# Designing a minibinder against a Paenibacillus M67 family metallopeptidase

An exposed, oily patch with charged residues beside it poses a double problem. A binder has to fit closely enough to exclude water from the nonpolar surface, without burying a charge that has no partner. The site on this M67 family metallopeptidase from Paenibacillus was such a patch, and the binder was a helical protein of 80 residues. All structures here were computed, and every change in binding reflects how a structure prediction model scored the variant's interface, with nothing measured.

Target sequence: MNQSWILPPDIRDEMLQDGQQRYPEEACGLLLGTFDGRIGRIERFFPVANHSQTPLHAFELDPVAWVRSCFDPQLIGVYHTHPNSPPRPSPEDLRQLPNFADRLRLYLIGGRMHSFNDKPNANPSNDKPPGEPDGFTLQAYGISAHTGGYSLLPVKLRED

Starting binder: MTFKEKVEQASIDQLMAKLKAFVNVVVDDEGFNKRVNAMSDGKELIAAVEEVLKNIKGNPIGEELKDDIELAIARLKELL

Predicted starting complex, target first:
Amino acid sequence: MNQSWILPPDIRDEMLQDGQQRYPEEACGLLLGTFDGRIGRIERFFPVANHSQTPLHAFELDPVAWVRSCFDPQLIGVYHTHPNSPPRPSPEDLRQLPNFADRLRLYLIGGRMHSFNDKPNANPSNDKPPGEPDGFTLQAYGISAHTGGYSLLPVKLRED
Amino acid sequence: MTFKEKVEQASIDQLMAKLKAFVNVVVDDEGFNKRVNAMSDGKELIAAVEEVLKNIKGNPIGEELKDDIELAIARLKELL
Repeated sequence: MNQSWILPPDIRDEMLQDGQQRYPEEACGLLLGTFDGRIGRIERFFPVANHSQTPLHAFELDPVAWVRSCFDPQLIGVYHTHPNSPPRPSPEDLRQLPNFADRLRLYLIGGRMHSFNDKPNANPSNDKPPGEPDGFTLQAYGISAHTGGYSLLPVKLRED
Repeated sequence: MTFKEKVEQASIDQLMAKLKAFVNVVVDDEGFNKRVNAMSDGKELIAAVEEVLKNIKGNPIGEELKDDIELAIARLKELL
């Protein structure tokens, strides 16, 4: 899909700070904004308590917060973190996807690469390339319907 | 926007989807939830949700959401 999503820097910083505050648990929350079918804009991040019985490895949105957010016409996405793994959907994330698929457009995952093997640091000064601090990154996925279910497809995320 | 303002801007379809989400969260009965999710008639859905609300005592999620859901029902009734 030719979707592109805009994430303003102050909202990105808010999400990253929230994820660090909840480490080592998966942080989660809801995203409000606009989407016209091709271009999305994230306008608010609403952090939500993780009600999972295994919050180190899974997320479940607080059910009260979820139901209340379903009344918001600007509800467009869900976010969660993988505190110690890459920002890619897990098998559990994919099994839970039908719970969101008809209500949401954007699935945003924060995570950490265990190493920077795909991008070795060639800089001999020891520390301060401009880049992701600590290796935490965000990946955006659109929700695609097909015969037999739903899938997550990578989409462009602009972090201005 | 306040919750009341969000309810006032919602379409019939959005209100029905939100009422179904409420039932799915507070009722632990797969057959009932399946019937509710399949409802296309707003008056039928309102009746089902009102029945759930009558029996909500002792359900802390339902009790916390009760006033919000009653606002959504009232709005849906206005639109139908």

The target presented a helical face made of P63, V64, W66, V67, R68, C70 and F71, with D72, P73 and R103 in loops. The starting binder met it mainly with helices 1, 2 and 5, and served as the first running best. Every mutation below was made in the binder, on the running best at the time.

## K18L+D68Y

The K18L+D68Y mutant was expected to be a much weaker binder than the start. K18, in helix 2, had lain against the target's C70 and F71 and hydrogen-bonded to their backbone. The binder's D68, in helix 5, had formed a salt bridge with the target's R68. Leucine and tyrosine could not reproduce those interactions, but the mutant could not be placed reliably and neither mutation could be blamed alone.

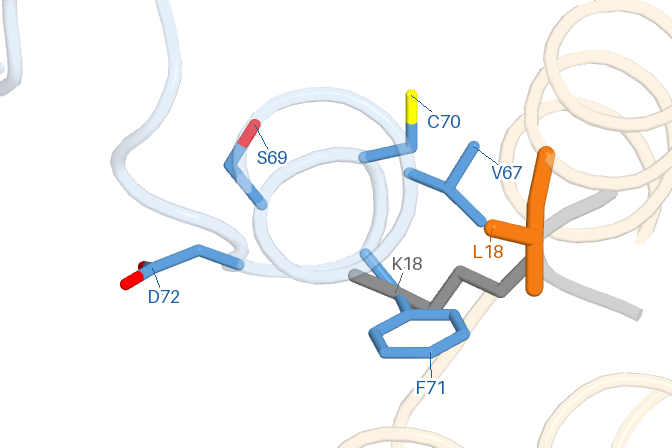
K18L near target V67, S69, C70, F71 and D72, with the old side chain in gray, the new one in orange and the target's residues in blue. Here and below, any dashes link polar atoms that lie close in one sampled model; the discussion ignores those that don't recur across predictions.

## F22L

Replacing F22 with leucine gave a mutant that was far inferior by the score. This helix 2 phenylalanine had only grazed the target's V67, yet without it no dependable binding arrangement emerged. So light a contact did not explain the loss; the ring may have supported the binder's own packing.

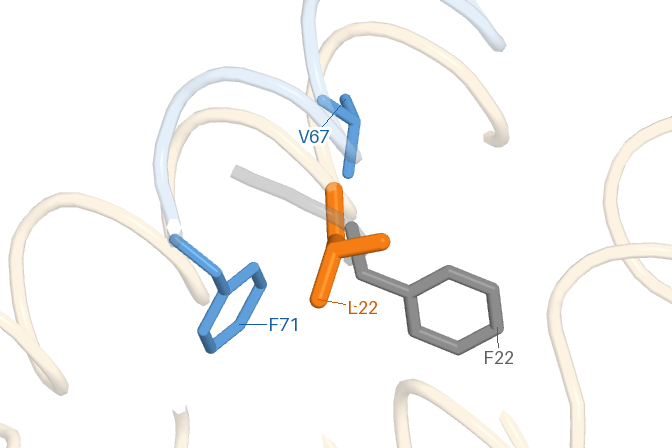
F22L beside target V67 and F71.

## V7Y+D68I

A much weaker binder was also expected from V7Y+D68I. V7, in helix 1, had rested on the target's F71, and the binder's D68 had paired with the target's R68. Tyrosine may have crowded the ring, while isoleucine offered the arginine no countercharge. The model found no convincing placement, leaving both explanations open.

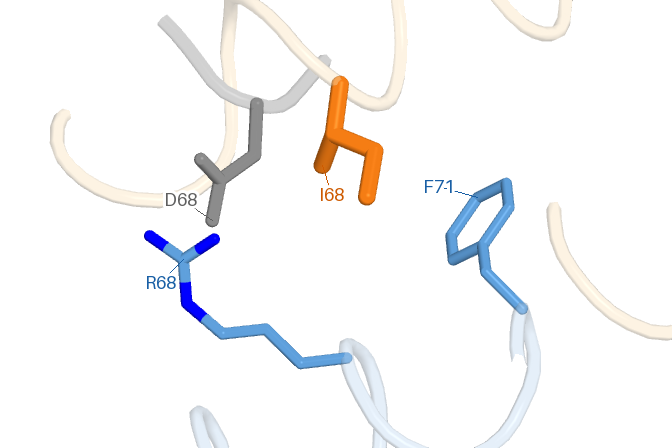
D68I beside target R68 and F71.

## V25K

By the score, V25K was far inferior to the running best. The helix 2 valine had covered the target's P63 and V67, and the position of the lysine mutant on the target was uncertain. A long, charged side chain was probably a poor match for these nonpolar residues, which offered nothing in exchange for the water it would shed.

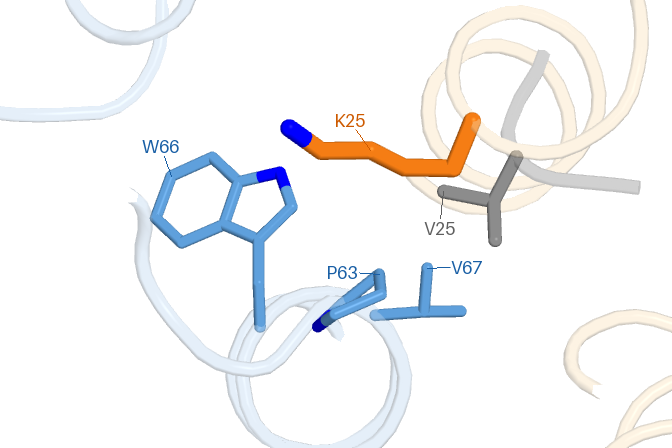
V25K with target P63, W66 and V67.

## E64H

The E64H mutant was expected to be a weaker binder. The helix 5 glutamate had touched the target's V64 and engaged its R68 through a salt bridge and a backbone hydrogen bond. Histidine kept only the V64 contact, suggesting that an acid suited the arginine's surroundings better than a mostly neutral ring.

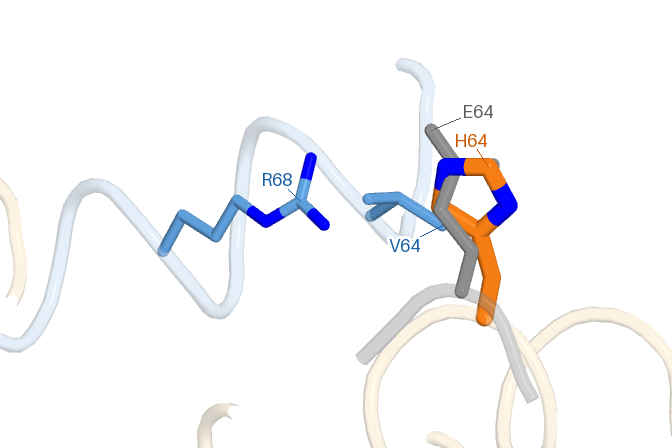
E64H next to target V64 and R68.

## Q9M+A17V

Q9M+A17V was superior by the score and became the running best. Q9, in helix 1, had brushed the target's P73, whereas methionine made no consistent target contact. A17, in helix 2, had made a backbone hydrogen bond to the target's R103, which valine scarcely reached. The contacts did not account for the gain, and neither mutation was tested alone. Both were carried forward.

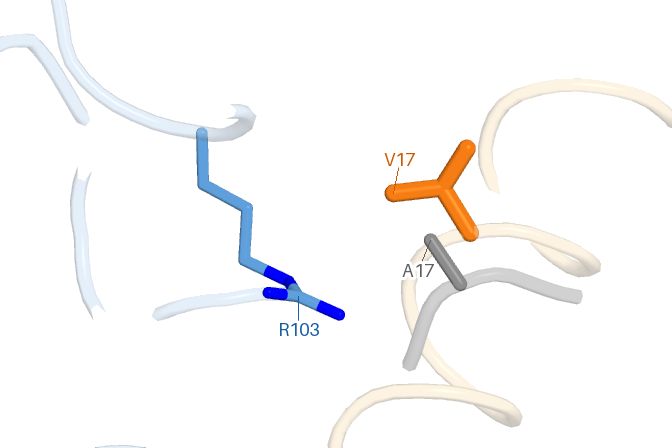
A17V near target R103.

## K6N+L15Q

Adding K6N+L15Q produced what was expected to be a much weaker binder. K6, in helix 1, had lain along the target's F71 and D72 and formed a salt bridge with the latter. The shorter, neutral asparagine lost steady contact with the target. In helix 2, Q15 met F71 more fully than leucine had, but brought a polar amide to an oily ring. Either change could have been costly.

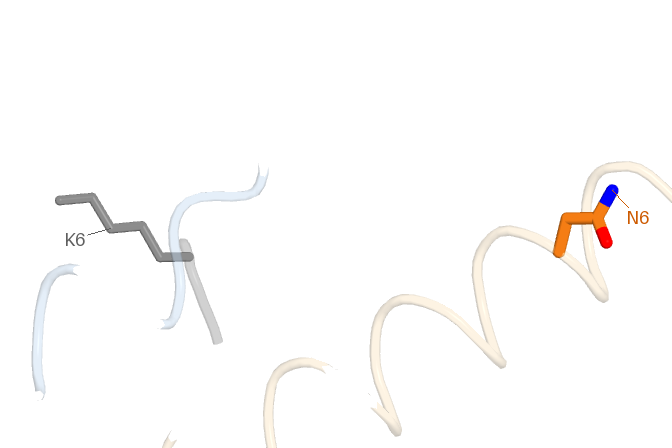
K6N, with the old binder laid onto the new pose and no target residue close enough to be drawn.

## V25I

The conservative mutation V25I was inferior by the score. Isoleucine retained valine's contacts with the target's P63 and V67 and also reached W66. Touching more surface brought no benefit, perhaps because the added carbon disturbed an already close fit. Together with V25K, this suggested that the position favored a side chain both nonpolar and compact.

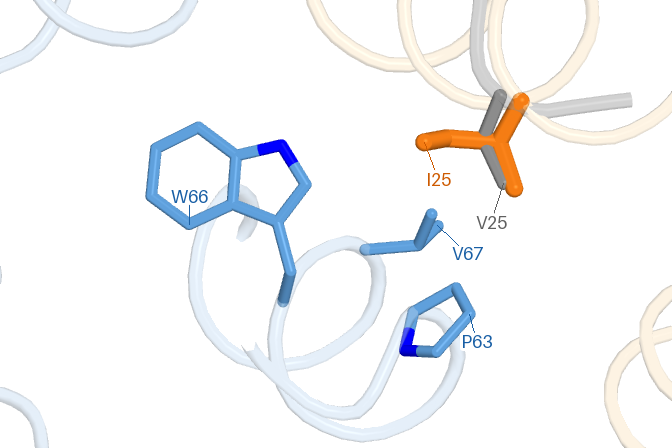
V25I against target P63, W66 and V67.

## F3Y+A72P

With F3Y+A72P, the design was expected to be a weaker binder. F3, in helix 1, had packed against the target's R68 and F71, but tyrosine only skimmed F71. The binder's A72, in helix 5, had also touched that ring, and proline made no lasting target contact.

Elsewhere, the binder's K18 gained a hydrogen bond to the V67 backbone and its D68 settled against R68. However, its K6, L65 and I69 lost their packing on the target's D72, R68 and F71, respectively. Proline lacks the backbone hydrogen that holds a helix together and may have distorted helix 5, though the tyrosine could also have contributed.

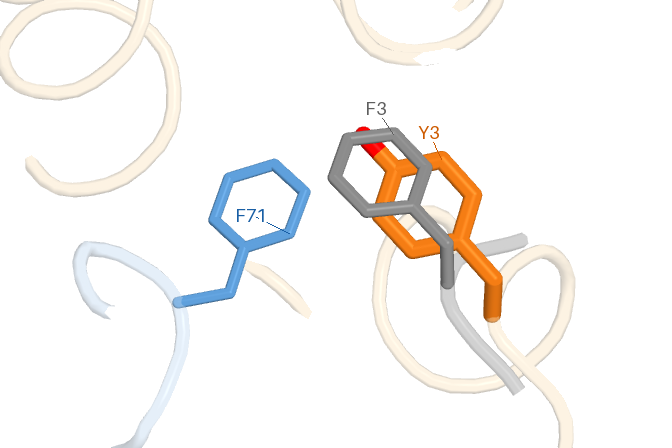
F3Y near target F71, with the old binder laid onto the new pose.

## L65I

L65I proved far inferior by the score. At this helix 5 position, leucine and isoleucine both contacted the target's V64, V67 and R68, so the identity of the partners did not explain the drop. Shape was a plausible cause: isoleucine has the same atoms as leucine but branches nearer the backbone, filling space differently.

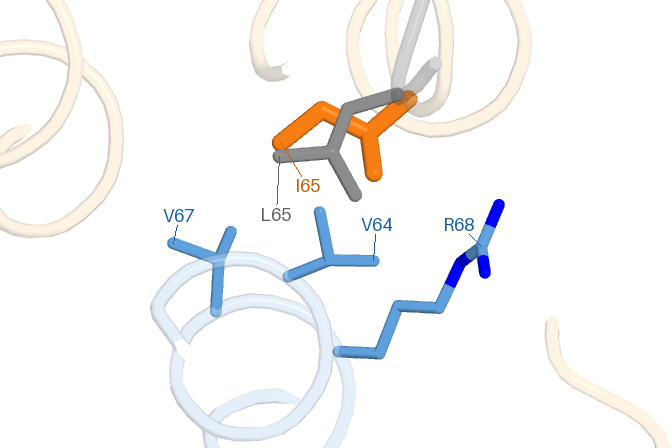
L65I against target V64, V67 and R68.

## F3Y+D68N

The pairing F3Y+D68N was expected to be a weaker binder than the running best. Y3 stayed on the target's F71 but lost phenylalanine's contact with R68. The neutral N68 gave up aspartate's salt bridge and hardly touched that arginine.

The binder's A10 gained packing on F71 and its K18 a hydrogen bond to the V67 backbone, while its L65 left R68 and its I69 left F71. Those same losses had accompanied F3Y+A72P, hinting that the tyrosine shifted the interface, although F3Y was never isolated.

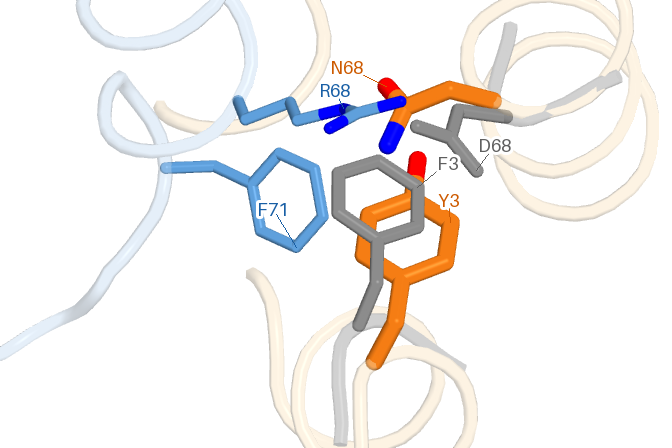
F3Y+D68N beside target R68 and F71.

## L65M

For L65M, the score was far inferior to that of the running best. Leucine had spanned the target's V64, V67 and R68, whereas the methionine mutant had no trustworthy bound position. Both methionine and isoleucine preserved nonpolar character, so the site seemed to depend on leucine's particular shape.

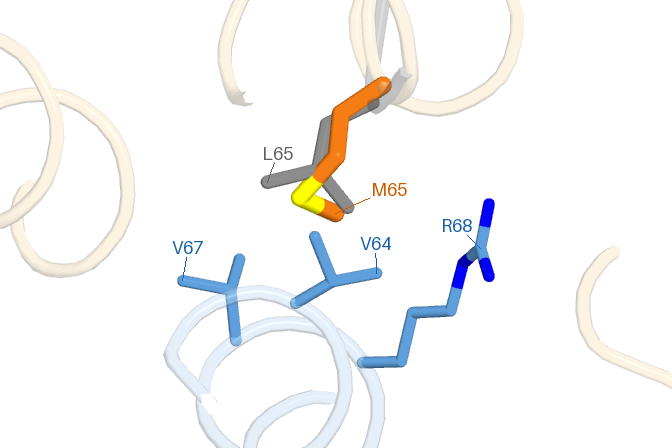
L65M with target V64, V67 and R68.

## K6F

On its own, K6F was expected to be a much weaker binder. Phenylalanine kept lysine's packing on the target's F71 and D72 and extended it to P73, but could not form the salt bridge with D72. In this version of the interface, the extra nonpolar contact apparently did not compensate for leaving the acid without its partner.

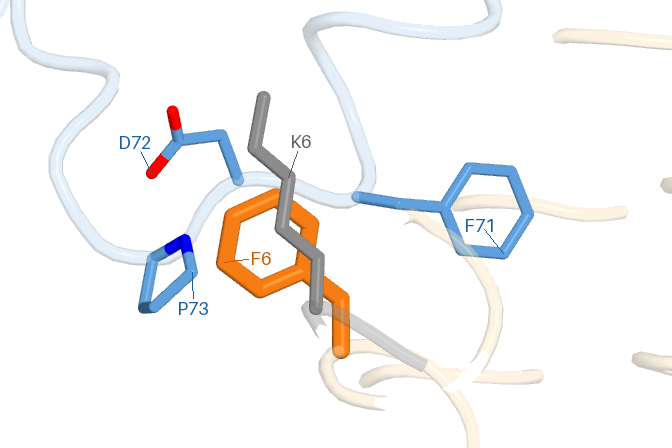
K6F near target F71, D72 and P73.

## K18G

The K18G mutant was expected to be a much stronger binder, and it became the running best. Lysine had packed on the target's C70 and F71 and hydrogen-bonded to the C70 backbone. Glycine, with no side chain, made only glancing contact with V67, C70 and F71.

The new contacts came from the binder's Q14, a helical turn away, which took over the hydrogen bond to C70 and packed against F71 and P73. Meanwhile, the binder's V7 left F71 and its E64 lost the salt bridge with R68. Glycine usually destabilizes a helix, but here removing the lysine seemed to let helix 2 seat better. The design now carried Q9M+A17V+K18G.

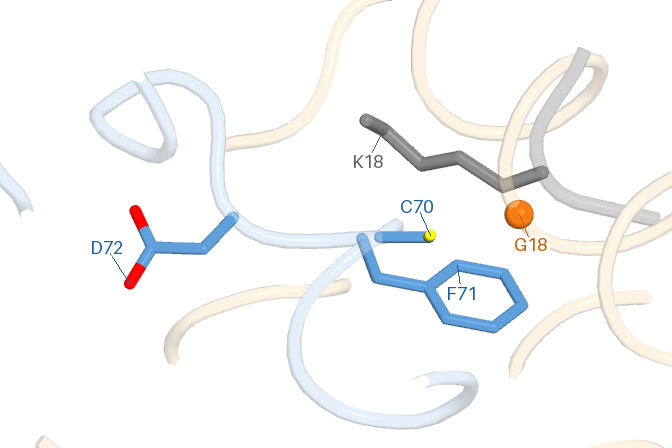
K18G beside target C70, F71 and D72.

## A21G+L65F

Against the new running best, A21G+L65F was far inferior by the score. A21, in helix 2, had rested on the target's C70, while glycine only brushed W66, V67 and C70. F65 met the same target residues as leucine: V64, V67 and R68.

The binder's E64 regained its salt bridge, but its F3 left R68, and its Q14 lost both the C70 hydrogen bond and the F71 packing. The bulky ring may have displaced the binder, or another glycine may have loosened helix 2.

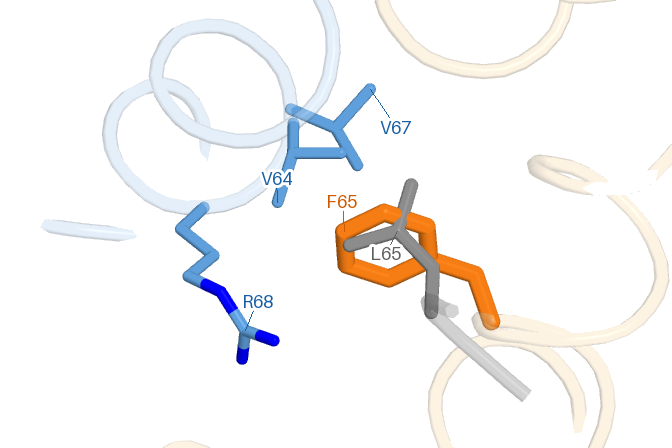
L65F against target V64, V67 and R68.

## A10V+G18F

A10V+G18F was expected to be a much weaker binder. At loop position 10, valine packed on the target's F71, which alanine had merely grazed. F18 filled the space beside glycine and pressed on V67 and F71.

The binder's K6 and V7 also gained packing on F71, and its E64 paired with R68 again. In exchange, its F3 left R68 and its K6 lost both packing and salt bridge with D72. The result fitted a preference for open space at position 18, although A10V may have shared the blame.

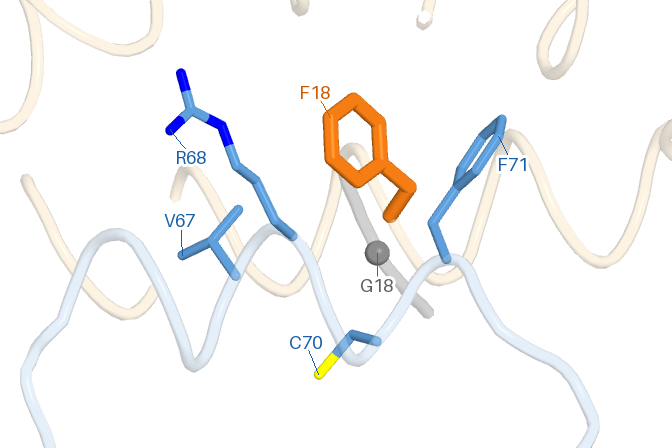
G18F among target V67, R68, C70 and F71.

## I61Y

I61Y was about level by the score and was not kept. The helix 5 isoleucine had touched the target's P63, and tyrosine touched both P63 and V64. This end of the patch seemed to have room for a ring without rewarding it.

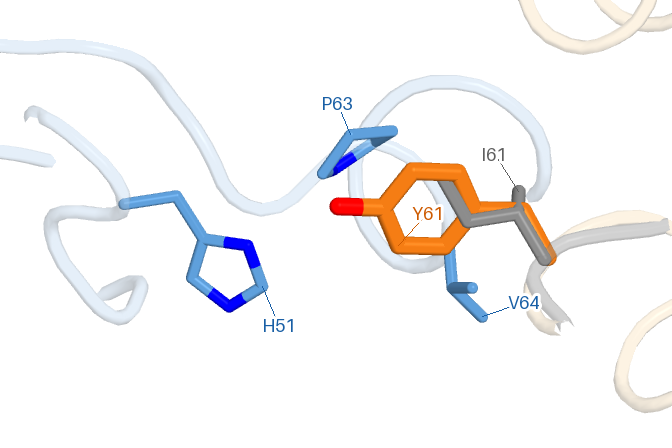
I61Y near target H51, P63 and V64.

## F22Q+V25W

The helix 2 mutant F22Q+V25W was far inferior by the score. Glutamine packed on the target's V67 and F71, where phenylalanine had only brushed V67. Tryptophan added W66 to valine's contacts with P63 and V67. However, the binder's L19 and I69 came away from F71, and its I61 from P63. Excess bulk at 25 or the missing ring at 22 could have upset the fit, in keeping with the single mutants at each position.

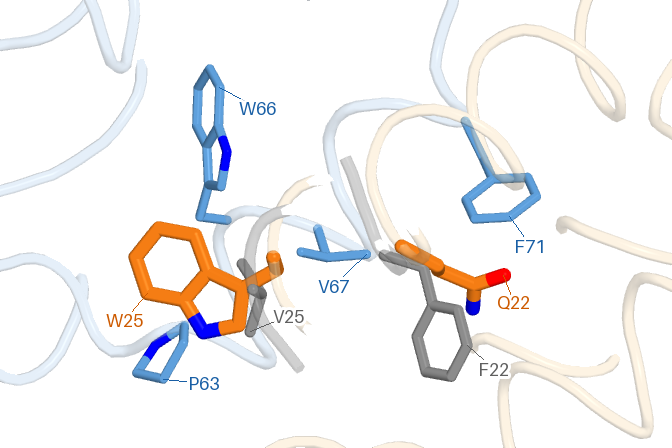
F22Q+V25W with target P63, W66, V67 and F71.

## K6F+I61Y

K6F+I61Y was expected to be about as strong a binder as the running best, which stayed unchanged. F6 kept contact with the target's D72 without the salt bridge, and Y61 again covered P63 and V64. The binder's E64 recovered its salt bridge with R68, while its Q14 left P73 and its N24 lost a hydrogen bond to R103.

K6F alone had been very costly before K18G. The rearranged interface may have relied less on the lysine, or I61Y may have offset its loss.

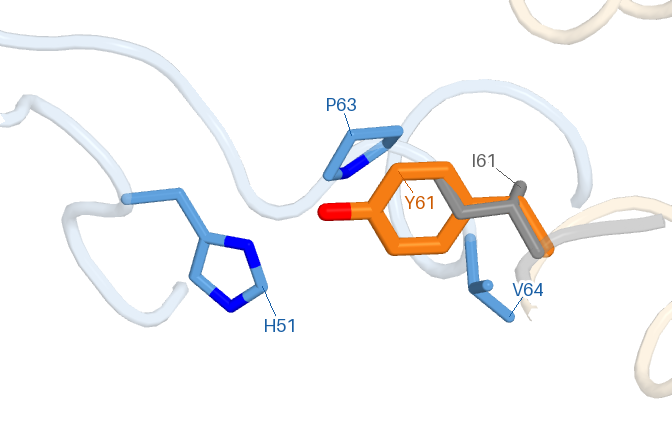
I61Y, from the double mutant, near target H51, P63 and V64.

## The resulting design

The best design overall carried Q9M+A17V+K18G. It was expected to be a much stronger binder than the start, and its interface was predicted with confidence.

Final sequence: MTFKEKVEMASIDQLMVGLKAFVNVVVDDEGFNKRVNAMSDGKELIAAVEEVLKNIKGNPIGEELKDDIELAIARLKELL

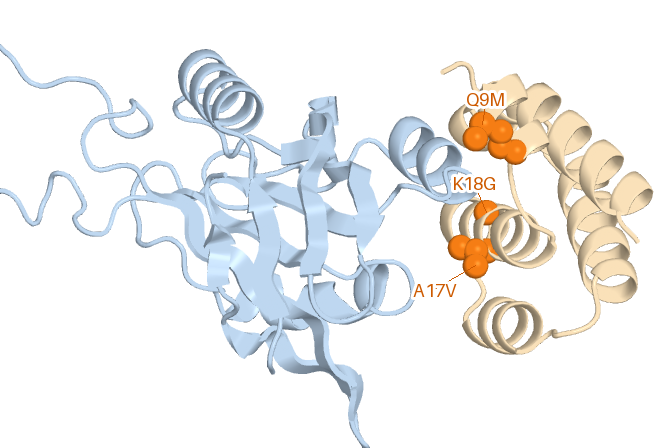
The whole final complex, with the target in pale blue, the binder in pale orange and the side chains that differ from the start as orange spheres.

## What this target wanted from a binder

The predictions favored a close, mostly nonpolar fit around the target's helix. Its F71 was surrounded by the binder's F3, Q14, L15, L19, I69 and A72. Along the rest of the patch, they favored a compact valine at binder position 25 over P63 and V67, and leucine specifically at 65 over V64, V67 and R68. Position 61 accepted isoleucine or tyrosine, while phenylalanine at 22 was worth keeping despite its slight contact.

Near the target's C70, the favored arrangement was glycine at binder position 18, with Q14 bonding to the target backbone and A21 packing alongside. The binder's N24 supplied a hydrogen bond to R103. M9 and V17 helped as a pair, for no clear structural reason.

Around the patch, the predictions leaned toward complementary charges: acids at binder positions 64 and 68 near the target's R68, and lysine at 6 facing D72. That support had limits. The E64 salt bridge was absent from the best design, K6 was replaceable in a later double mutant, and D68 was only ever changed alongside another residue, always for the worse.

The predictions argued against charge or added bulk at 25, replacing the leucine at 65 and, less directly, refilling position 18 or putting proline in helix 5. Extra contacts alone did not improve a design, and the largest predicted gain came from removing a side chain.